Our target was a bacterial protein containing a nitroreductase domain, and the sequence used may be just one domain of it. The site combined a helical surface with neighboring strands and loops.

The target sequence: MADHSERERNKARKRVNDHMSRYLKSGGEDGHIWGGAPTLLLTTIGRESGNPNTTPLIYGRDGNHYILVASRSGAPRNPGWYRNLSKTPDVEIQIKTCHVPARARTATPEEKPALWSIMANIWPPFLEYQSRTDRDIPVVVLEVKR

The starting binder, an antibody Fv: VH: QVQLQESGPGLVKPSETLSLTCTVSGFPSKYYSIHWVRQAPGKGLEWLGVIYNQGYTSYNTPFTSRLTISVDTSKNQFSLKLSSVTAADTAVYYCARLDLGAFDHWGQGTLVTVSS VL: EIVLTQSPDFQSVTPKEKVTITCRASQSVFSLLHWYQQKPDQSPKLLIKHASELVSGIPSRFSGSGSGTDFTLTINSLEAEDAATYYCQQSLSIPYTFGQGTKLEIK

This is the structural model for those sequences.
Amino acid sequence: MADHSERERNKARKRVNDHMSRYLKSGGEDGHIWGGAPTLLLTTIGRESGNPNTTPLIYGRDGNHYILVASRSGAPRNPGWYRNLSKTPDVEIQIKTCHVPARARTATPEEKPALWSIMANIWPPFLEYQSRTDRDIPVVVLEVKR
Amino acid sequence: QVQLQESGPGLVKPSETLSLTCTVSGFPSKYYSIHWVRQAPGKGLEWLGVIYNQGYTSYNTPFTSRLTISVDTSKNQFSLKLSSVTAADTAVYYCARLDLGAFDHWGQGTLVTVSS
Amino acid sequence: EIVLTQSPDFQSVTPKEKVTITCRASQSVFSLLHWYQQKPDQSPKLLIKHASELVSGIPSRFSGSGSGTDFTLTINSLEAEDAATYYCQQSLSIPYTFGQGTKLEIK
């Protein structure tokens, strides 16, 4: 049981690392579309280490804002990048070769249904992830900084 | 009321480009995705592709070199271009709105015939 | 690519009888499976979403069940107007795929 869970975590880490490596080596030409969905690279500040941490994520847009879902595939705890940006909301995103500073916030209950719809229409598996957990999966809004 | 309507020429010559437009109304289109699906006469449904609200596209594998999907948000118009067509591309072409994984609204469909 | 295989391909049915159509996925799609009805010369019409959720406005004689790889659409007391072709569709992954269809005709 523990070995199976460890094996699944190692597979996920390798997929993420492979995705990020392709993205960085190609300037986003390889990796920007992943599994049929568009992705960006999000850099957050580690909440304990203070070091930058970069993660590839499926994203959507609402006007000039970027939308992310803190699903962690329905795991019981929020992903580390969400916990990082909850402490340090100034983040950077990379889309292809473009680096954009942004400020993160969690969607309010009033705006979440529309933003959730945007994201589930990009990546329907988010619906399954929500069904796997009692956690109310956060939706994150990235507001582009000047 | 939600409406999707396909338009374009019904006849296209082999080797040329098939070009269609889907005009949508009655819903805030930025919260949904519009997909293209086709159906050859007497055959099943085949998903072609989508343009997402951030402007990026995904295409079904056989079409990646020939298919272009675009959007003009000021006109609520989605466009499909399929280049280098053959008789195998004869089909009814639909645009459809995806809502939470299901296609809840479809256009009426437009038949495109590829013939000399 | 996820293949959806429907059964049967064709069925001739009598009004008021119960009809069952199955859809088998080549891998688990969880509950991301949807059912459509298509009448001749018409667009597909969504009946059931997320395996078992009846769409507003669809008669209650239609129901869906299943999860994972095996799904069923049931028509409880067939009406003449239900003569159509029925398709399942998965939304787990691009490319989205449809079953080959099940054609129902009235005897």

Nothing here was measured at the bench: every structure and every effect on binding was computed. Numbering runs sequentially along each chain, without an antibody scheme. Binder residues are marked heavy or light, and all others belong to the target. Each mutant was compared with its parent, the best design up to that point.

At the start, CDR-H2 lay against G36, P38 and the stretch from Y59 to R61. CDR-H1 and CDR-H3 converged on the helical residue N121, and the light chain covered P124, P125, L127 and E128.

## Mutant 1: heavy D99H

Here's what heavy D99H did to this binder: it sharply lowered predicted affinity. The aspartate, in CDR-H3, had only grazed S117 and N121, yet with histidine the antibody could not be placed reliably on the target. Such faint contacts did not explain so large a loss. We kept the starting design.

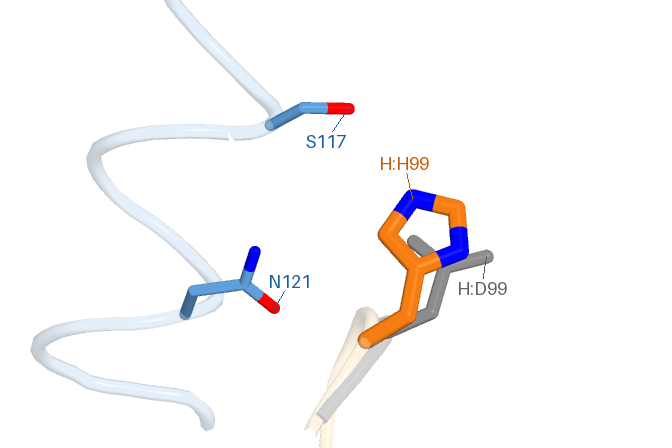
Heavy D99H beside target S117 and N121, with the old side chain in gray, the new one in orange and target residues in blue. Throughout, dashed lines are the polar contacts of just the one model drawn; the text counts only contacts that most of the models share.

## Mutant 2: light L32N

Put to the test, light L32N was expected to come out far behind the parent. This CDR-L1 leucine had rested against P125 and L127, and the mutant gave no dependable binding geometry. Asparagine is similar in size but polar, so it probably suited that hydrophobic patch poorly. The leucine stayed.

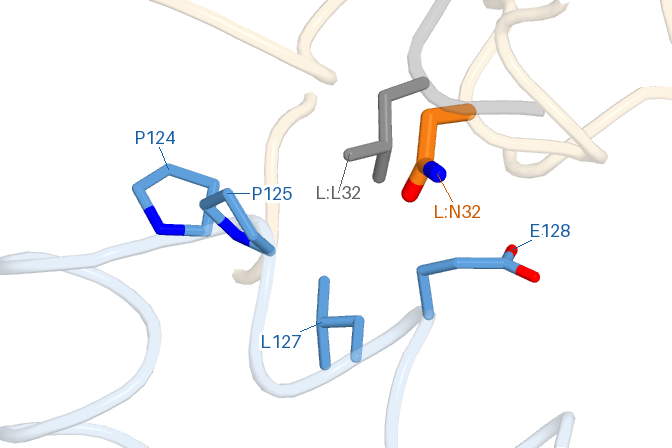
Light L32N with target P124, P125, L127 and E128.

## Mutant 3: heavy D99A

In silico, heavy D99A greatly lowered affinity for the target. Once more, giving up the aspartate's glancing contact with S117 and N121 left the complex uncertain. Since a small side chain fared as poorly as a larger one, crowding alone was an unlikely cause. Perhaps the aspartate helped to shape CDR-H3. The parent was unchanged.

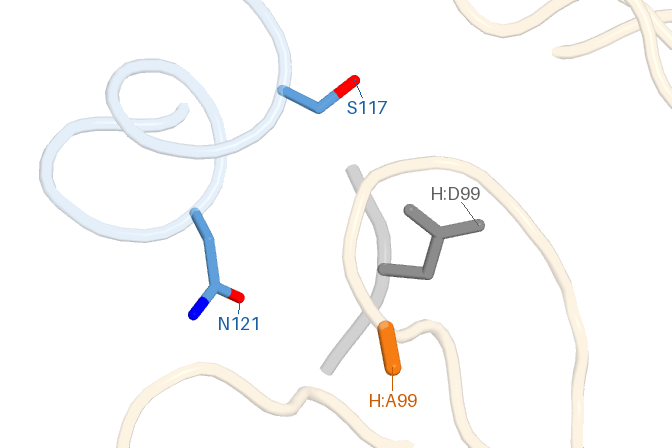
Heavy D99A with target S117 and N121.

## Mutant 4: heavy L98Y

It seemed that heavy L98Y, placed in the parent, was highly unfavorable to modelled binding. The leucine, also in CDR-H3, had leaned on N121. A tyrosine ring may have been a poor fit for that space, although there was no trustworthy complex in which to check. We set it aside.

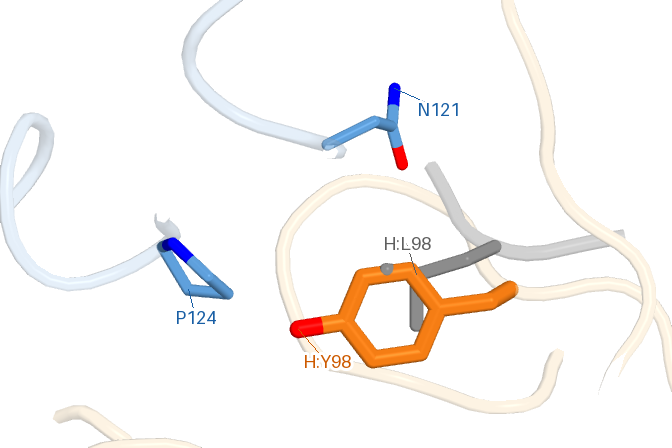
Heavy L98Y near target N121 and P124.

## Mutant 5: heavy Y32L

With heavy Y32L, the complex was predicted to form about as readily as before. This CDR-H1 tyrosine had just brushed N121, and leucine made no lasting contact with the target.

Around it, though, the interface shifted. Heavy Y31 and heavy S33 lost their hydrogen bonds to N121, while the backbone of heavy L98 gained one. Heavy L100 settled against S117, and light H50 against L127. These gains and losses may have cancelled, and the substitution was not carried forward.

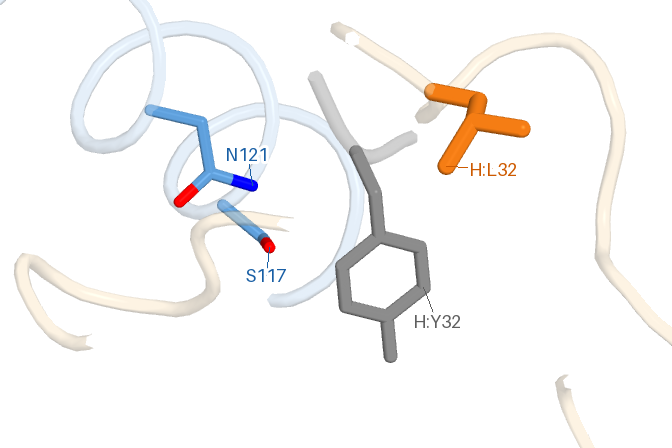
Heavy Y32L with target S117 and N121.

## Mutant 6: heavy Y52K + heavy N53A

Here's what heavy Y52K + heavy N53A did: computed affinity fell steeply. In CDR-H2, the tyrosine had lain against G36, P38 and I122 and hydrogen-bonded to the G36 backbone, while the asparagine had bonded to the backbone of R61. With both the ring and the amide gone, no convincing arrangement emerged. This pair alone could not tell us how to divide the blame, and we kept neither.

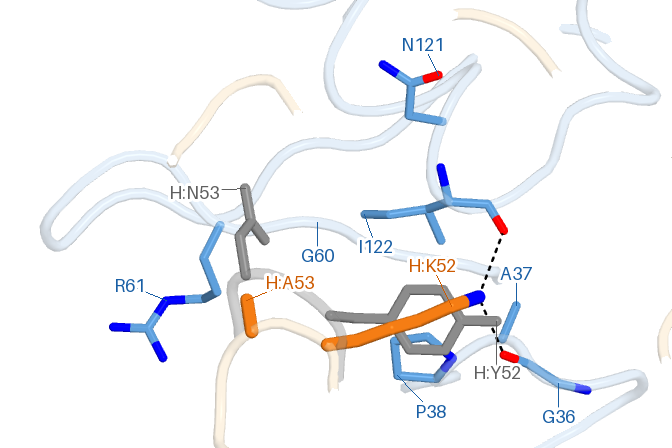
Heavy Y52K + heavy N53A among target residues including G36, P38, R61 and I122.

## Mutant 7: heavy Q54D + light L32R

If tested, heavy Q54D + light L32R was expected to finish far behind the parent. The CDR-H2 glutamine had stretched across P38, Y59 and R61, with a hydrogen bond to the Y59 backbone, and the light-chain leucine had covered P125 and L127.

The mutant's contacts could not be assigned reliably. Both substitutions put a charge where a neutral side chain had been packed, and stripping water from charges is costly. That was a plausible cause, but neither substitution was tried alone. Both were dropped.

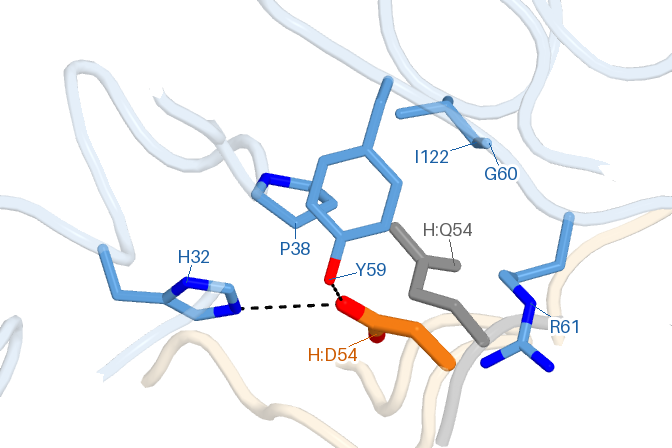
Heavy Q54D with nearby target residues including P38, Y59, G60 and R61.

## Mutant 8: heavy Y52K

In silico, heavy Y52K by itself cut affinity severely, again leaving no clear binding mode. So lysine was enough to produce a loss like that of mutant 6, and the effect of heavy N53A remained unknown. A flexible, charged chain was probably a poor replacement for a ring seated against G36, P38 and I122. The starting design remained the parent.

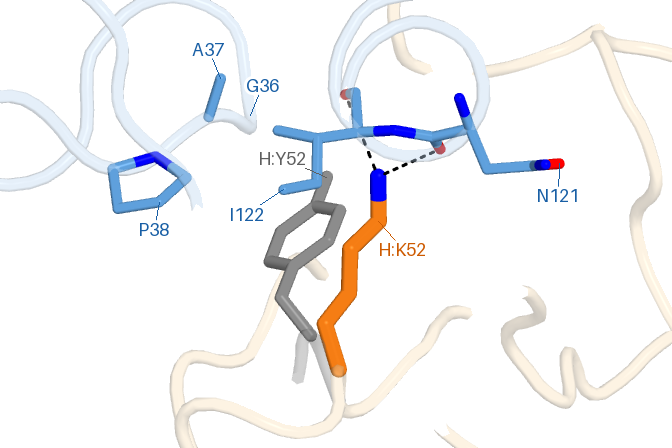
Heavy Y52K with target G36, A37, P38, N121 and I122.

## Mutant 9: heavy Y52F

Placed in the parent, heavy Y52F appeared favorable to predicted binding. Phenylalanine kept the contacts with G36, P38 and I122 and gave up the hydrogen bond to the G36 backbone. Taken together with the lysine result, this suggested that the ring was what mattered. A hydroxyl at an interface has to shed water, and its hydrogen bond may not repay that cost. This mutant became the parent.

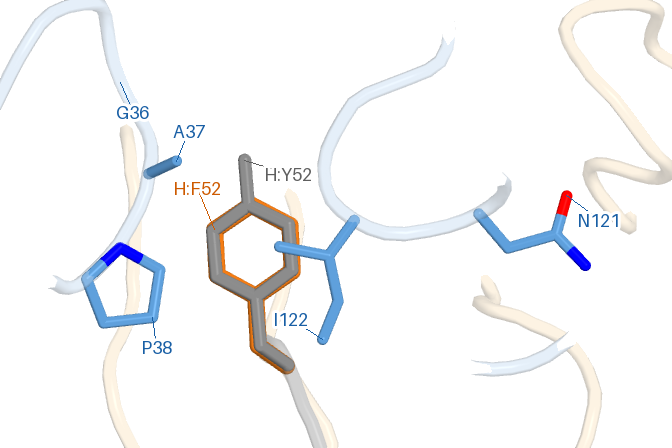
Heavy Y52F with target G36, A37, P38, N121 and I122.

## Mutant 10: heavy Y56E

After heavy Y56E, the complex was expected to form more readily. The CDR-H2 tyrosine had rested against H32 and P38. Glutamate preserved those contacts and added a hydrogen bond to H32. Its methylene groups could plausibly supply the packing while its carboxylate gave the histidine a polar partner. We carried it forward alongside heavy Y52F.

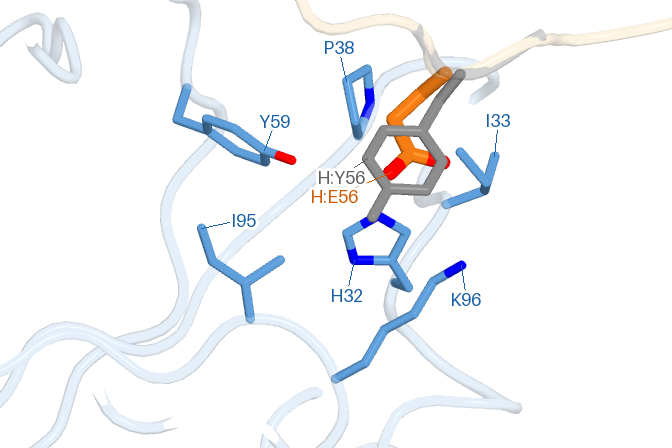
Heavy Y56E among target residues including H32, I33, P38 and K96.

## Mutant 11: heavy L98S

Here's what heavy L98S did to the new parent: it lowered predicted affinity by a wide margin. Where leucine had pressed against N121, serine scarcely reached it, and a new contact between heavy L100 and A120 did not compensate. With both tyrosine and serine faring badly, this position seemed to need something of leucine's size and aliphatic character. We kept the leucine.

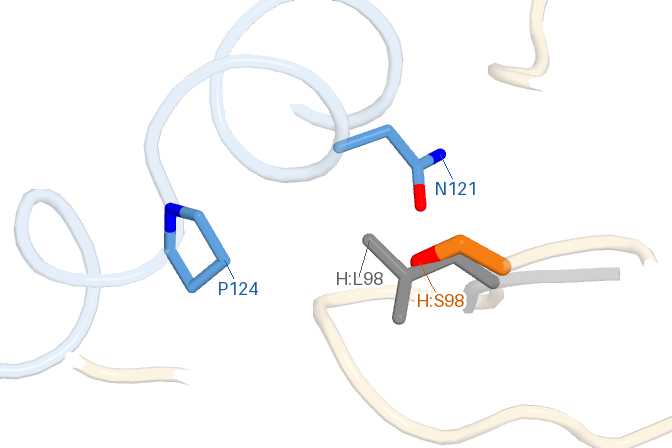
Heavy L98S near target N121 and P124.

## Mutant 12: heavy Q54V + light S31K

In a test, heavy Q54V + light S31K was expected to come out ahead of the parent. Valine lost the hydrogen bond to the Y59 backbone, but held on to P38, Y59 and R61 and also met G60. Nearby, heavy F52 gained contact with A37, and heavy E56 with I33. In CDR-L1, the lysine only skimmed E128, as the serine had.

The compact valine may have let CDR-H2 sit more snugly, and the lysine may have felt some attraction to E128. Since they arrived together, neither could take the credit. Both entered the parent.

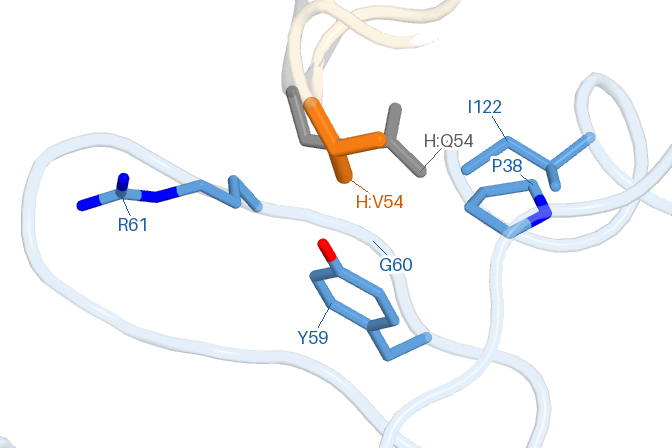
Heavy Q54V with target P38, Y59, G60, R61 and I122.

## Mutant 13: heavy T57I + heavy S58A

In silico, heavy T57I + heavy S58A reduced affinity for the target. In CDR-H2, the threonine had lightly touched I33, and isoleucine found no steady partner. The serine had sat against G36 and hydrogen-bonded to its backbone, whereas alanine hardly reached it. Light L92 also lost contact with P125. The missing hydroxyl was a reasonable suspect, though the pair was never separated. Neither was kept.

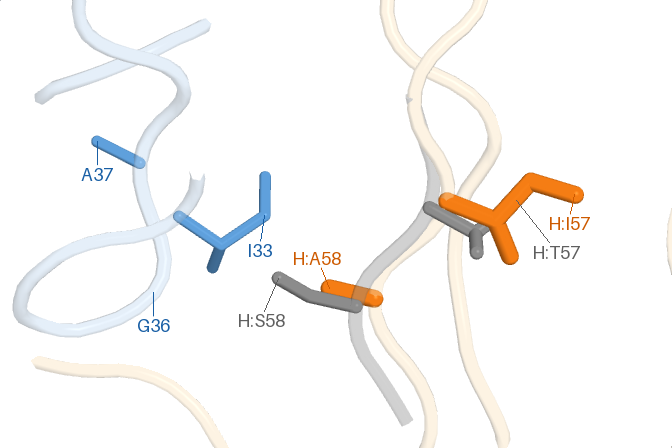
Heavy T57I + heavy S58A with target I33, G36 and A37.

## Mutant 14: heavy D99Y + light S91G

It seemed that heavy D99Y + light S91G was unfavorable to computed binding. The tyrosine did settle against S117, as did heavy L100. But in CDR-L3, glycine gave up most of the serine's contact with P124. Heavy S33 also lost its hydrogen bond to the N121 backbone, heavy F52 parted from A37, and light L32 from P125. A local gain was apparently outweighed by loosening elsewhere, which either substitution could have caused. The parent stood.

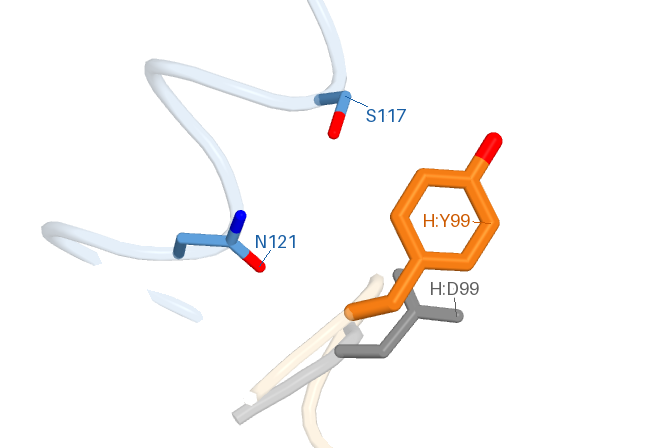
Heavy D99Y with target S117 and N121.

## The final design and what the target wanted

The best design overall was mutant 12, carrying heavy Y52F + heavy Q54V + heavy Y56E + light S31K. It was predicted to bind far better than the start, and its interface was modelled with confidence.

Its sequence: VH: QVQLQESGPGLVKPSETLSLTCTVSGFPSKYYSIHWVRQAPGKGLEWLGVIFNVGETSYNTPFTSRLTISVDTSKNQFSLKLSSVTAADTAVYYCARLDLGAFDHWGQGTLVTVSS VL: EIVLTQSPDFQSVTPKEKVTITCRASQSVFKLLHWYQQKPDQSPKLLIKHASELVSGIPSRFSGSGSGTDFTLTINSLEAEDAATYYCQQSLSIPYTFGQGTKLEIK

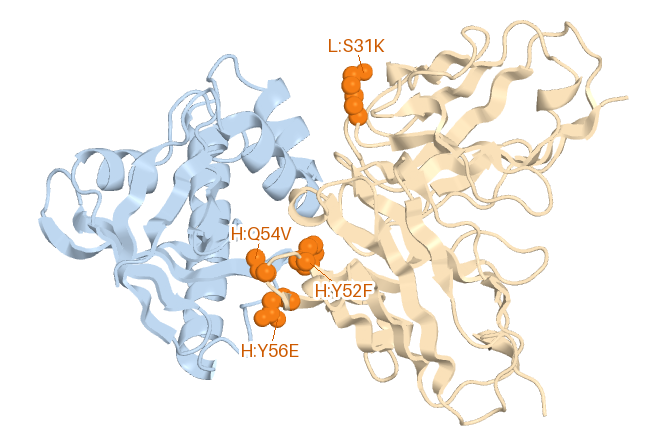
The whole final complex, with the target in pale blue, the binder in pale orange and the side chains that differ from the start as orange spheres.

So what did the predictions favor? In CDR-H2, they favored a plain aromatic ring at heavy 52, against G36, A37, P38 and I122. They preferred glutamate at heavy 56, which hydrogen-bonded to H32 and, in the final complex, formed a salt bridge with K96. Valine at heavy 54 was favored in company with lysine at light 31. Small polar side chains at heavy 53 and heavy 58 bonded to the target's backbone.

On the helical side, the predictions favored leucine at heavy 98 against N121, leucine at light 32 against P124, P125 and L127, and aspartate at heavy 99 despite its sparse contacts. Heavy Y31, heavy S33 and heavy L100 hydrogen-bonded to N121, and heavy K30 paired with D62 on a strand, though none of these was varied.

The things to avoid, by these predictions, were lysine at heavy 52, a polar side chain at light 32, tyrosine or serine at heavy 98, and replacement of heavy D99. Trimming heavy S58 or light S91 also looked risky, although each was tried only as half of a pair.